The target is TusC/DsrF, a sulfur relay protein from Spongiibacter. The site in question is a mostly helical surface with adjoining loops, where nonpolar side chains lie among polar and charged ones. The binder is an antibody Fv.

Target sequence: MKFLYIFSQPPYSSPIAKAALDMALASAAFDQDVSLAFVGEGLLQLIQHQQPSGPHKKSQLGAINALPLYDISQVYYLQKDLAQLGLHADTLVKHASGLDQAGLQRLIAQSERVQSF

Starting heavy and light chains: VH: EVQLQESGPSLVKPSQTLSLTCSVTGDSIASELSSWIRKFPGNKLEYMGYILSYGLIYYHPSLKSRISITRDTSKNQHYLQLSSVTTEDTATYYCANLVDFYWGEGTLVTVSA VL: DIVLTQSPATLSVTPGDSVSLSCRASQSVGSIFHWYQQKSHESPRLLIKYVDELASGIPSRFSGSGSGTDFTLSINSVETEDFGMYFCQQRVGRQITFGGGTKLEIK

Co-folded model of the target and the binder:
Amino acid sequence: MKFLYIFSQPPYSSPIAKAALDMALASAAFDQDVSLAFVGEGLLQLIQHQQPSGPHKKSQLGAINALPLYDISQVYYLQKDLAQLGLHADTLVKHASGLDQAGLQRLIAQSERVQSF
Amino acid sequence: EVQLQESGPSLVKPSQTLSLTCSVTGDSIASELSSWIRKFPGNKLEYMGYILSYGLIYYHPSLKSRISITRDTSKNQHYLQLSSVTTEDTATYYCANLVDFYWGEGTLVTVSA
Amino acid sequence: DIVLTQSPATLSVTPGDSVSLSCRASQSVGSIFHWYQQKSHESPRLLIKYVDELASGIPSRFSGSGSGTDFTLSINSVETEDFGMYFCQQRVGRQITFGGGTKLEIK
């Protein structure tokens, strides 16, 4: 089954970002075809040099960097949101790839289950 | 605070199975990476394998025929078994989480007749 | 498999010297690249994570840099507590490998 998880929440501001990622990891562990797309402030989860000093100290970046260990290779971010946040792609983890709006729409259409967080 | 502690025999005879336990406190192993690393005499480190959240397992190809990593989440422990050991398996064995950067204290295992 | 080659194997210095330790990968690696210190009879201690991020509690005299195949750990003004072994570590996909280590010793 093809799953798409869409992430819109920043890391460390609440447990939502981590809980959502844990659901995606569980789906991959049960042999589902998992894709992740990061949009809006969700792109902040992909920044390489995070400093978790808030109430959620556990590194979200550590979990993002564990994605390849779960055989999750389809990791995307929306390119327009990168530009709107004033970020360069070089600041993001290397296993994430950019999509334009059309690419994201195709990914949604190709997925059998789509969950947004 | 997360703490990892290795336990098991310090001496194993050739051809036997080396069995070690990693006991974890301060966090649940169900939600974290658990891995085994060994350091040979001469300070060479070798990554042996891991078990992830939800039971995904990976073994280093050179050990694949001899290694087993398992866990018991109710005891918050994970286990290493290495079969058919030789003197070349003499090393200090560590359990670790290399995603969150926790290491056990290490346990020296000597393989000797 | 990705091989990490550390050089020099042994580096003898006087406290106060500044040093650089090299780690070269047999093929390009990403940002999941870390440096550890290990003193005699201790577990490895994380110094630098993700190429250049100083780990919690590590003095600022340590720094990391590099990309692709070439990575460097720098120690500005070595102190007596810094002597010991240094290891690099990489992770690409599911493959995790360590360098052979550099021994930093007093001259």

All structures and outcomes here are model predictions, and experiments might show something different. Residues are numbered sequentially along each chain, not by an antibody scheme. Each candidate is made from, and compared with, the best design so far, called the parent.

## Candidate 1: heavy-chain Y54L

Heavy-chain Y54, in CDR-H2, hydrogen-bonds to the backbone of target D22 and rests against L25 and A26. Binding after Y54L is predicted to be much weaker, so the parent stays. The variant cannot be placed reliably on the target. Leucine lacks both the ring and the hydroxyl, and either loss could matter.

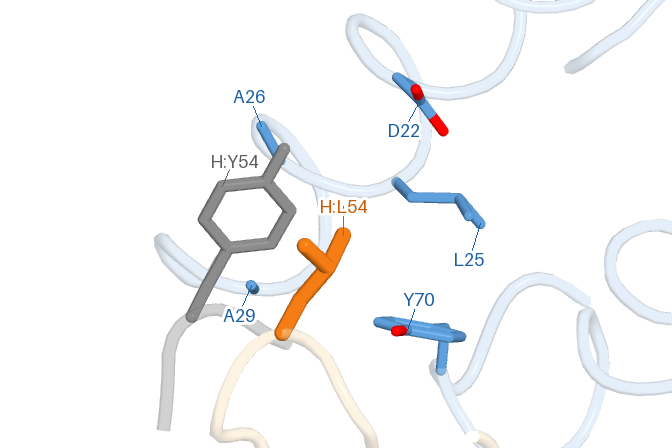
Heavy-chain Y54L near target D22, L25 and A26, with the old side chain gray, the new one orange and target residues blue. Here and below, any dashes link polar atoms that lie close in one sampled model; the discussion ignores those that don't recur across predictions.

## Candidate 2: light-chain R91G

Light-chain R91, in CDR-L3, hydrogen-bonds to the backbone of target N65 and lies against L69. The R91G variant is expected to bind far less avidly than the parent and is dropped. Its binding geometry is uncertain, but removing the whole side chain plausibly leaves a gap beside target L69 and loosens the loop.

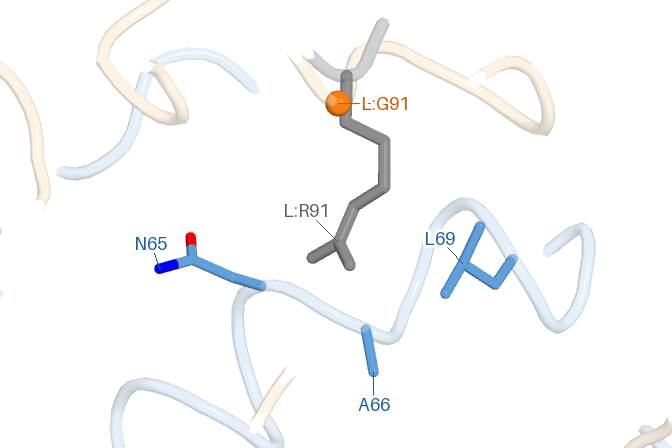
Light-chain R91G laid onto the parent's pose, with target N65, A66 and L69.

## Candidate 3: heavy-chain L33F, S53F and Y54M

Heavy-chain L33 touches target L69, heavy-chain S53 hydrogen-bonds to target Y70, and heavy-chain Y54 meets target D22, L25 and A26. Following L33F, S53F and Y54M, the modelled complex is far less stable, and the parent stands. No dependable structure emerges. The phenylalanines may crowd the interface, or the tyrosine may be missed, but no swap can be singled out.

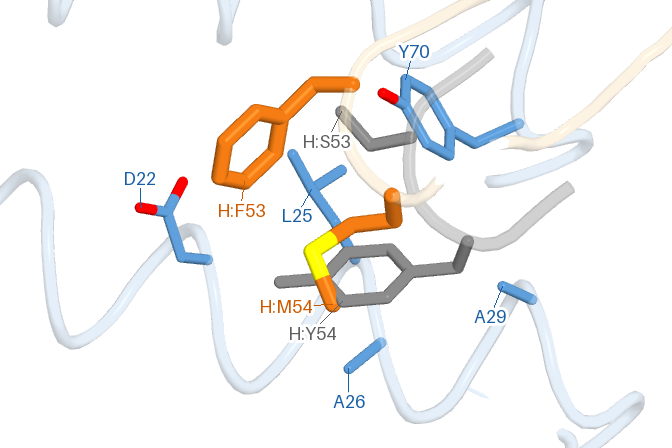
Heavy-chain S53F and Y54M beside target D22, L25, A26 and Y70.

## Candidate 4: heavy-chain D100A

Heavy-chain D100, in CDR-H3, makes no consistent contact with the target. Predicted binding after D100A is weaker, so aspartate stays. The variant's placement is unreliable, and contacts do not explain the loss. The aspartate might support the loop's shape or the local charge balance.

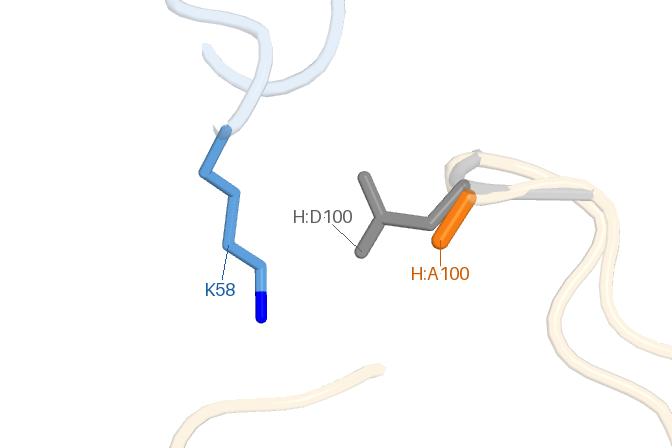
Heavy-chain D100A laid onto the parent's pose, with target K58.

## Candidate 5: light-chain E53Y

Light-chain E53, in CDR-L2, touches and hydrogen-bonds to target H49. The E53Y variant is expected to bind about as well as the parent, which is retained. The tyrosine only grazes target Q48. Light-chain D52 gains a salt bridge to target K94 while heavy-chain S53 loses a hydrogen bond to target Y70, so gains and losses may cancel.

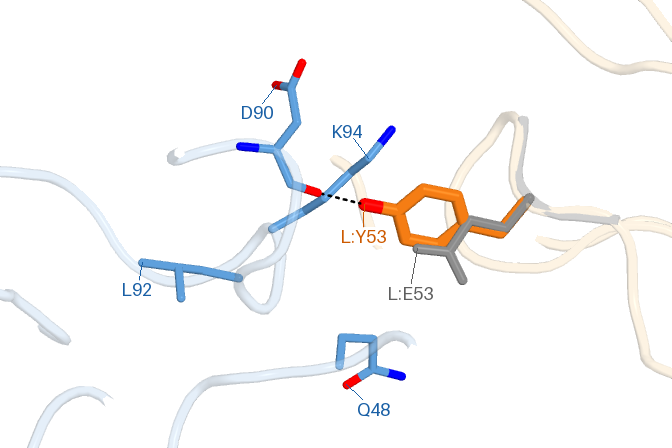
Light-chain E53Y near target Q48 and K94, with the parent laid onto the new pose.

## Candidate 6: heavy-chain V99I, light-chain R91M and G93R

Heavy-chain V99 sits against target A66, light-chain R91 engages target N65 and L69, and light-chain G93 brushes target P68 and L69. Following V99I, R91M and G93R, the complex is predicted to be more stable. This candidate becomes the parent.

The larger heavy-chain I99 spans target G62, N65 and A66. Light-chain M91 gives up the hydrogen bond but still covers target L69, as glycine could not, and light-chain R93 forms a backbone-to-backbone hydrogen bond with target P68.

Elsewhere, heavy-chain E32 replaces heavy-chain S53 in bonding to target Y70, and heavy-chain Y50 loses its bond to the target L69 backbone. Light-chain I32 and Y50 pick up target H95 and Q48, respectively. Fuller packing and the backbone pairing may explain the gain, though the credit belongs to the swaps as a group.

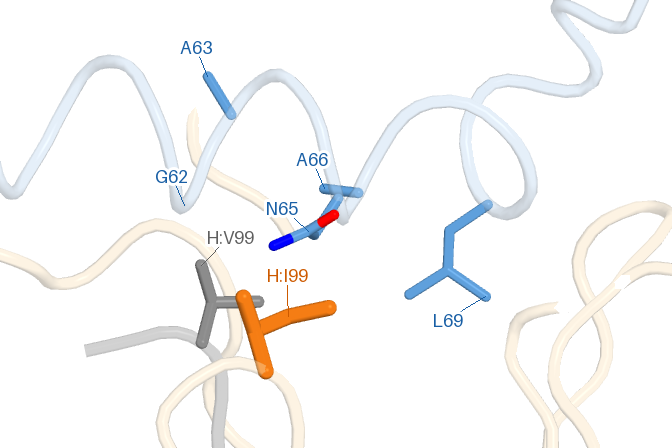
Heavy-chain V99I beside target G62, N65 and A66.

## Candidate 7: light-chain E53S

In the new parent, light-chain E53 still touches and bonds to target H49. Binding after E53S is computed to be about the same, and the swap is not kept. Serine makes only glancing contact with target K94, while heavy-chain Y54 gains a hydrogen bond to target D22. The link to target H49 again appears dispensable.

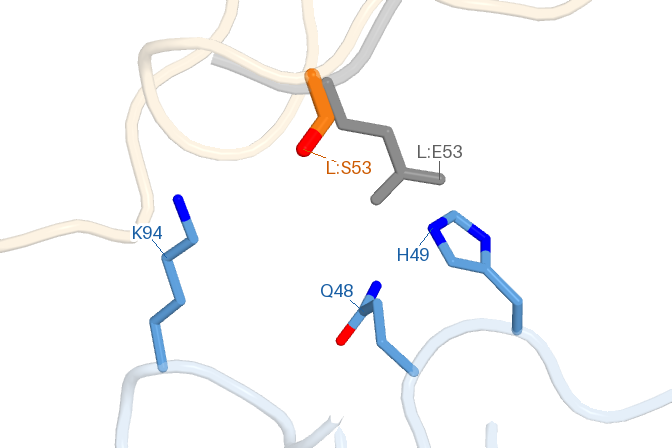
Light-chain E53S with target Q48, H49 and K94.

## Candidate 8: light-chain I32Q

Light-chain I32, in CDR-L1, lies against target N65, P68 and H95. The I32Q variant is predicted to bind more avidly than the parent and takes its place.

Glutamine keeps only the contact with target P68. Light-chain R94 shifts its backbone pairing from target P68 to L69, and heavy-chain Y54 gains a hydrogen bond to target D22. Heavy-chain E32 loses its bond to target Y70, and light-chain Y50 leaves target Q48. An amide may suit these partly polar surroundings better than isoleucine and let neighboring loops settle.

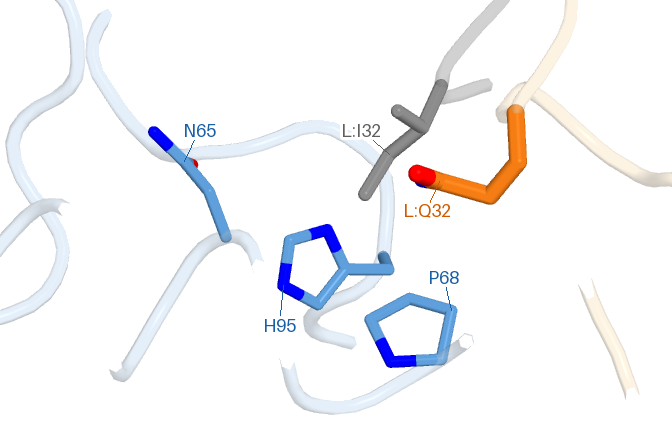
Light-chain I32Q with target N65, P68 and H95.

## Candidate 9: heavy-chain L52V, light-chain S31Q and R94F

Heavy-chain L52 covers target L69 and Y70, and light-chain S31 touches target K94. Light-chain R94 forms a salt bridge with target D31 and hydrogen-bonds to the backbones of A28 and L69. Following L52V, S31Q and R94F, the modelled complex is much less stable, so none is carried forward.

Heavy-chain V52 no longer reaches target L69, while light-chain Q31 still meets target K94. Light-chain F94 keeps the backbone pairing and lies against target A29, Y70 and D71, but loses A28 and D31. Heavy-chain I99 gains contact with target G62, and heavy-chain Y102 bonds to target K58. The lost packing and arginine contacts probably outweigh these additions, in unknown proportions.

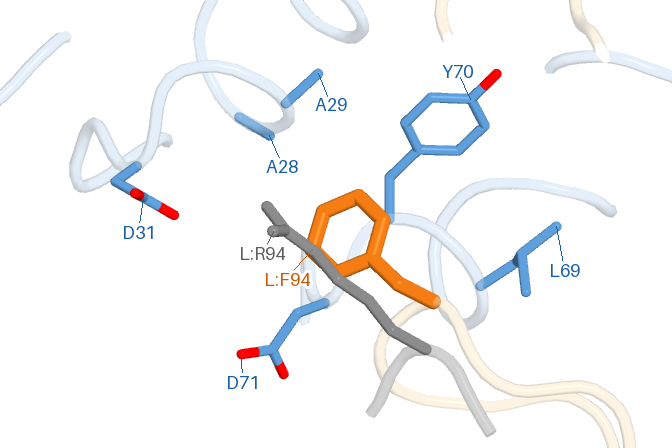
Light-chain R94F among target A28, A29, D31, L69, Y70 and D71.

## Candidate 10: light-chain R94E

Here light-chain R94, with its links to target A28, D31 and L69, changes alone. Binding after R94E is expected to be weaker, and arginine stays. Glutamate merely skims target P68, L69 and D71, although heavy-chain E32 regains its bond to target Y70. A negative charge is probably unwelcome near target D31 and D71, and, like phenylalanine, glutamate cannot supply the salt bridge.

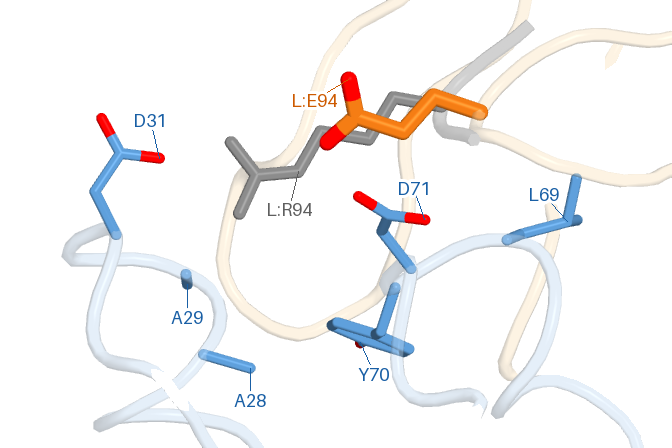
Light-chain R94E with target A28, D31, L69 and D71.

## Candidate 11: light-chain R93Y

Light-chain R93 pairs its backbone with that of target P68. The R93Y variant is predicted to bind less avidly than the parent and is set aside. The pairing disappears, leaving faint contact with target D71. Side chains can influence backbone bonds: tyrosine may reposition the loop, and it also removes a positive charge near an acidic residue.

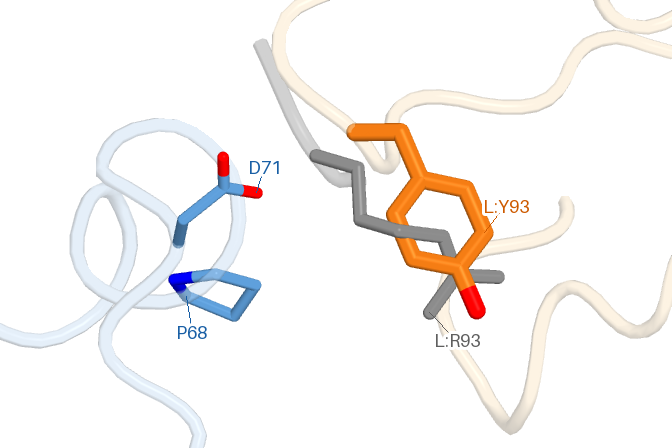
Light-chain R93Y beside target P68 and D71.

## Candidate 12: light-chain Q32M

Light-chain Q32 rests on target P68. Following Q32M, the computed complex is less stable, so glutamine remains. Methionine touches target P68 and H95, and the heavy-chain S53 backbone gains a bond to target Y70, so lost contacts do not explain the result. With isoleucine and methionine both trailing glutamine, polarity seems to matter here.

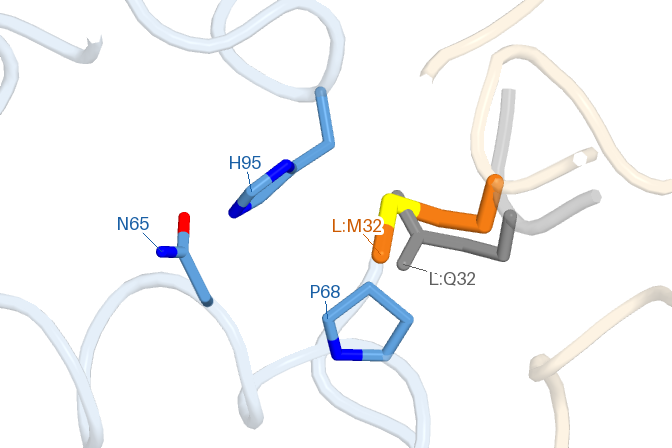
Light-chain Q32M with target N65, P68 and H95.

## Candidate 13: heavy-chain Y54D

Heavy-chain Y54 now hydrogen-bonds to target D22 and nestles among D22, L25, A26, A29 and Y70. Predicted binding after Y54D is far weaker, and the parent is kept. Aspartate contacts only target Y70, to which it hydrogen-bonds. Heavy-chain L56 also loses target A29, and light-chain R94 loses its pairing with target L69. A short, charged group probably cannot fill this largely nonpolar patch, and the leucine result suggests that being nonpolar is not enough.

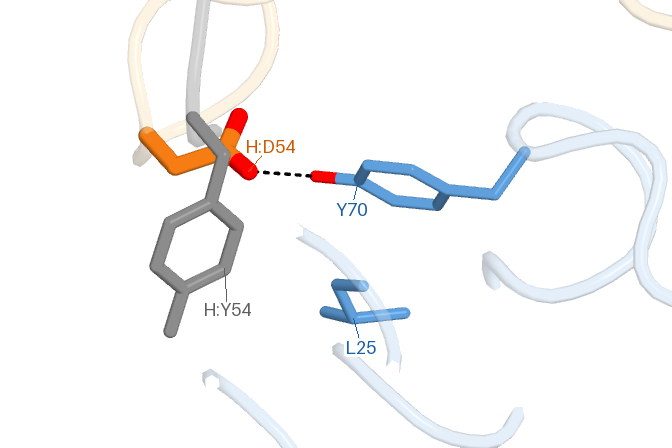
Heavy-chain Y54D near target L25 and Y70, with the parent laid onto the new pose.

## Candidate 14: light-chain E53D

Light-chain E53 leans on target H49 in this parent. The E53D variant is expected to bind more avidly and becomes the new parent. Aspartate forms a salt bridge with target K94. The shorter side chain apparently places the same charge more usefully, making a pairing that neutral tyrosine and serine cannot offer.

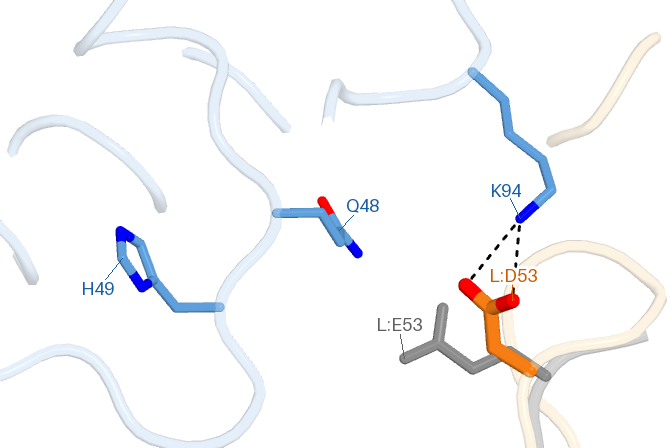
Light-chain E53D with target Q48, H49 and K94.

## Candidate 15: light-chain Q95L

Light-chain Q95, in CDR-L3, has only marginal contact with target L69. Following Q95L, the complex is predicted to be less stable, and the swap is dropped. Leucine's contact is just as marginal, so the interface offers no explanation. Glutamine may help organize the loop.

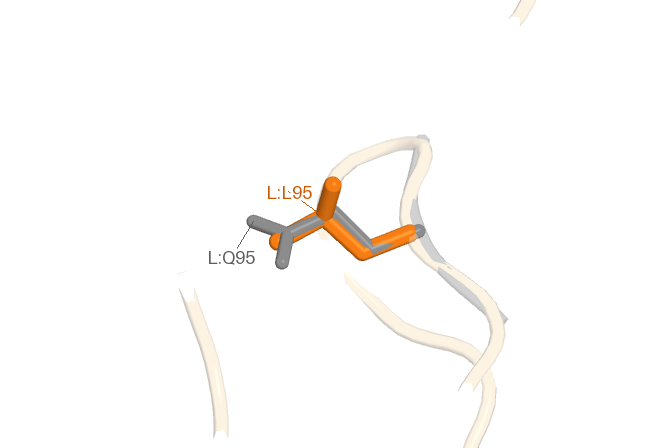
Light-chain Q95L, with no target residue close enough to be drawn.

## What the target wants

The best design is candidate 14, predicted to bind far better than the start. It carries heavy-chain V99I and light-chain I32Q, E53D, R91M and G93R.

Final sequences: VH: EVQLQESGPSLVKPSQTLSLTCSVTGDSIASELSSWIRKFPGNKLEYMGYILSYGLIYYHPSLKSRISITRDTSKNQHYLQLSSVTTEDTATYYCANLIDFYWGEGTLVTVSA VL: DIVLTQSPATLSVTPGDSVSLSCRASQSVGSQFHWYQQKSHESPRLLIKYVDDLASGIPSRFSGSGSGTDFTLSINSVETEDFGMYFCQQMVRRQITFGGGTKLEIK

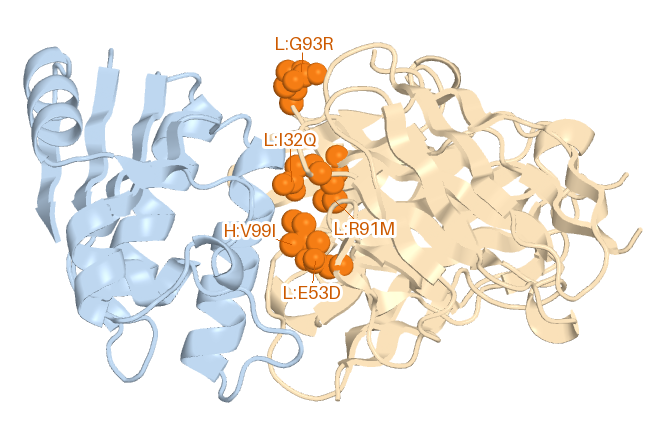
The final complex, with the target pale blue, the binder pale orange and side chains that differ from the start as orange spheres.

The predictions favor a nonpolar core around target L69 and Y70, supplied by heavy-chain L33, Y50, L52 and L56 and light-chain M91 and I96, with heavy-chain I99 covering target N65 and A66. They strongly favor tyrosine over the alternatives tried at heavy-chain position 54, where it meets target L25, A26 and A29 and bonds to the D22 backbone.

Around that core, they favor well-placed polar groups on the light chain: glutamine at 32 beside target P68, aspartate at 53 facing target K94, and arginines at 93 and 94. These arginines pair with the target's P68 and L69 backbones, and the second also bridges to target D31.

The predictions disfavor replacing heavy-chain Y54, stripping light-chain position 91 to glycine, trading either of those arginines for the aromatic or acidic residues tried, and making light-chain position 32 hydrophobic. They also favor keeping heavy-chain D100 and light-chain Q95, even though neither makes much contact with the target.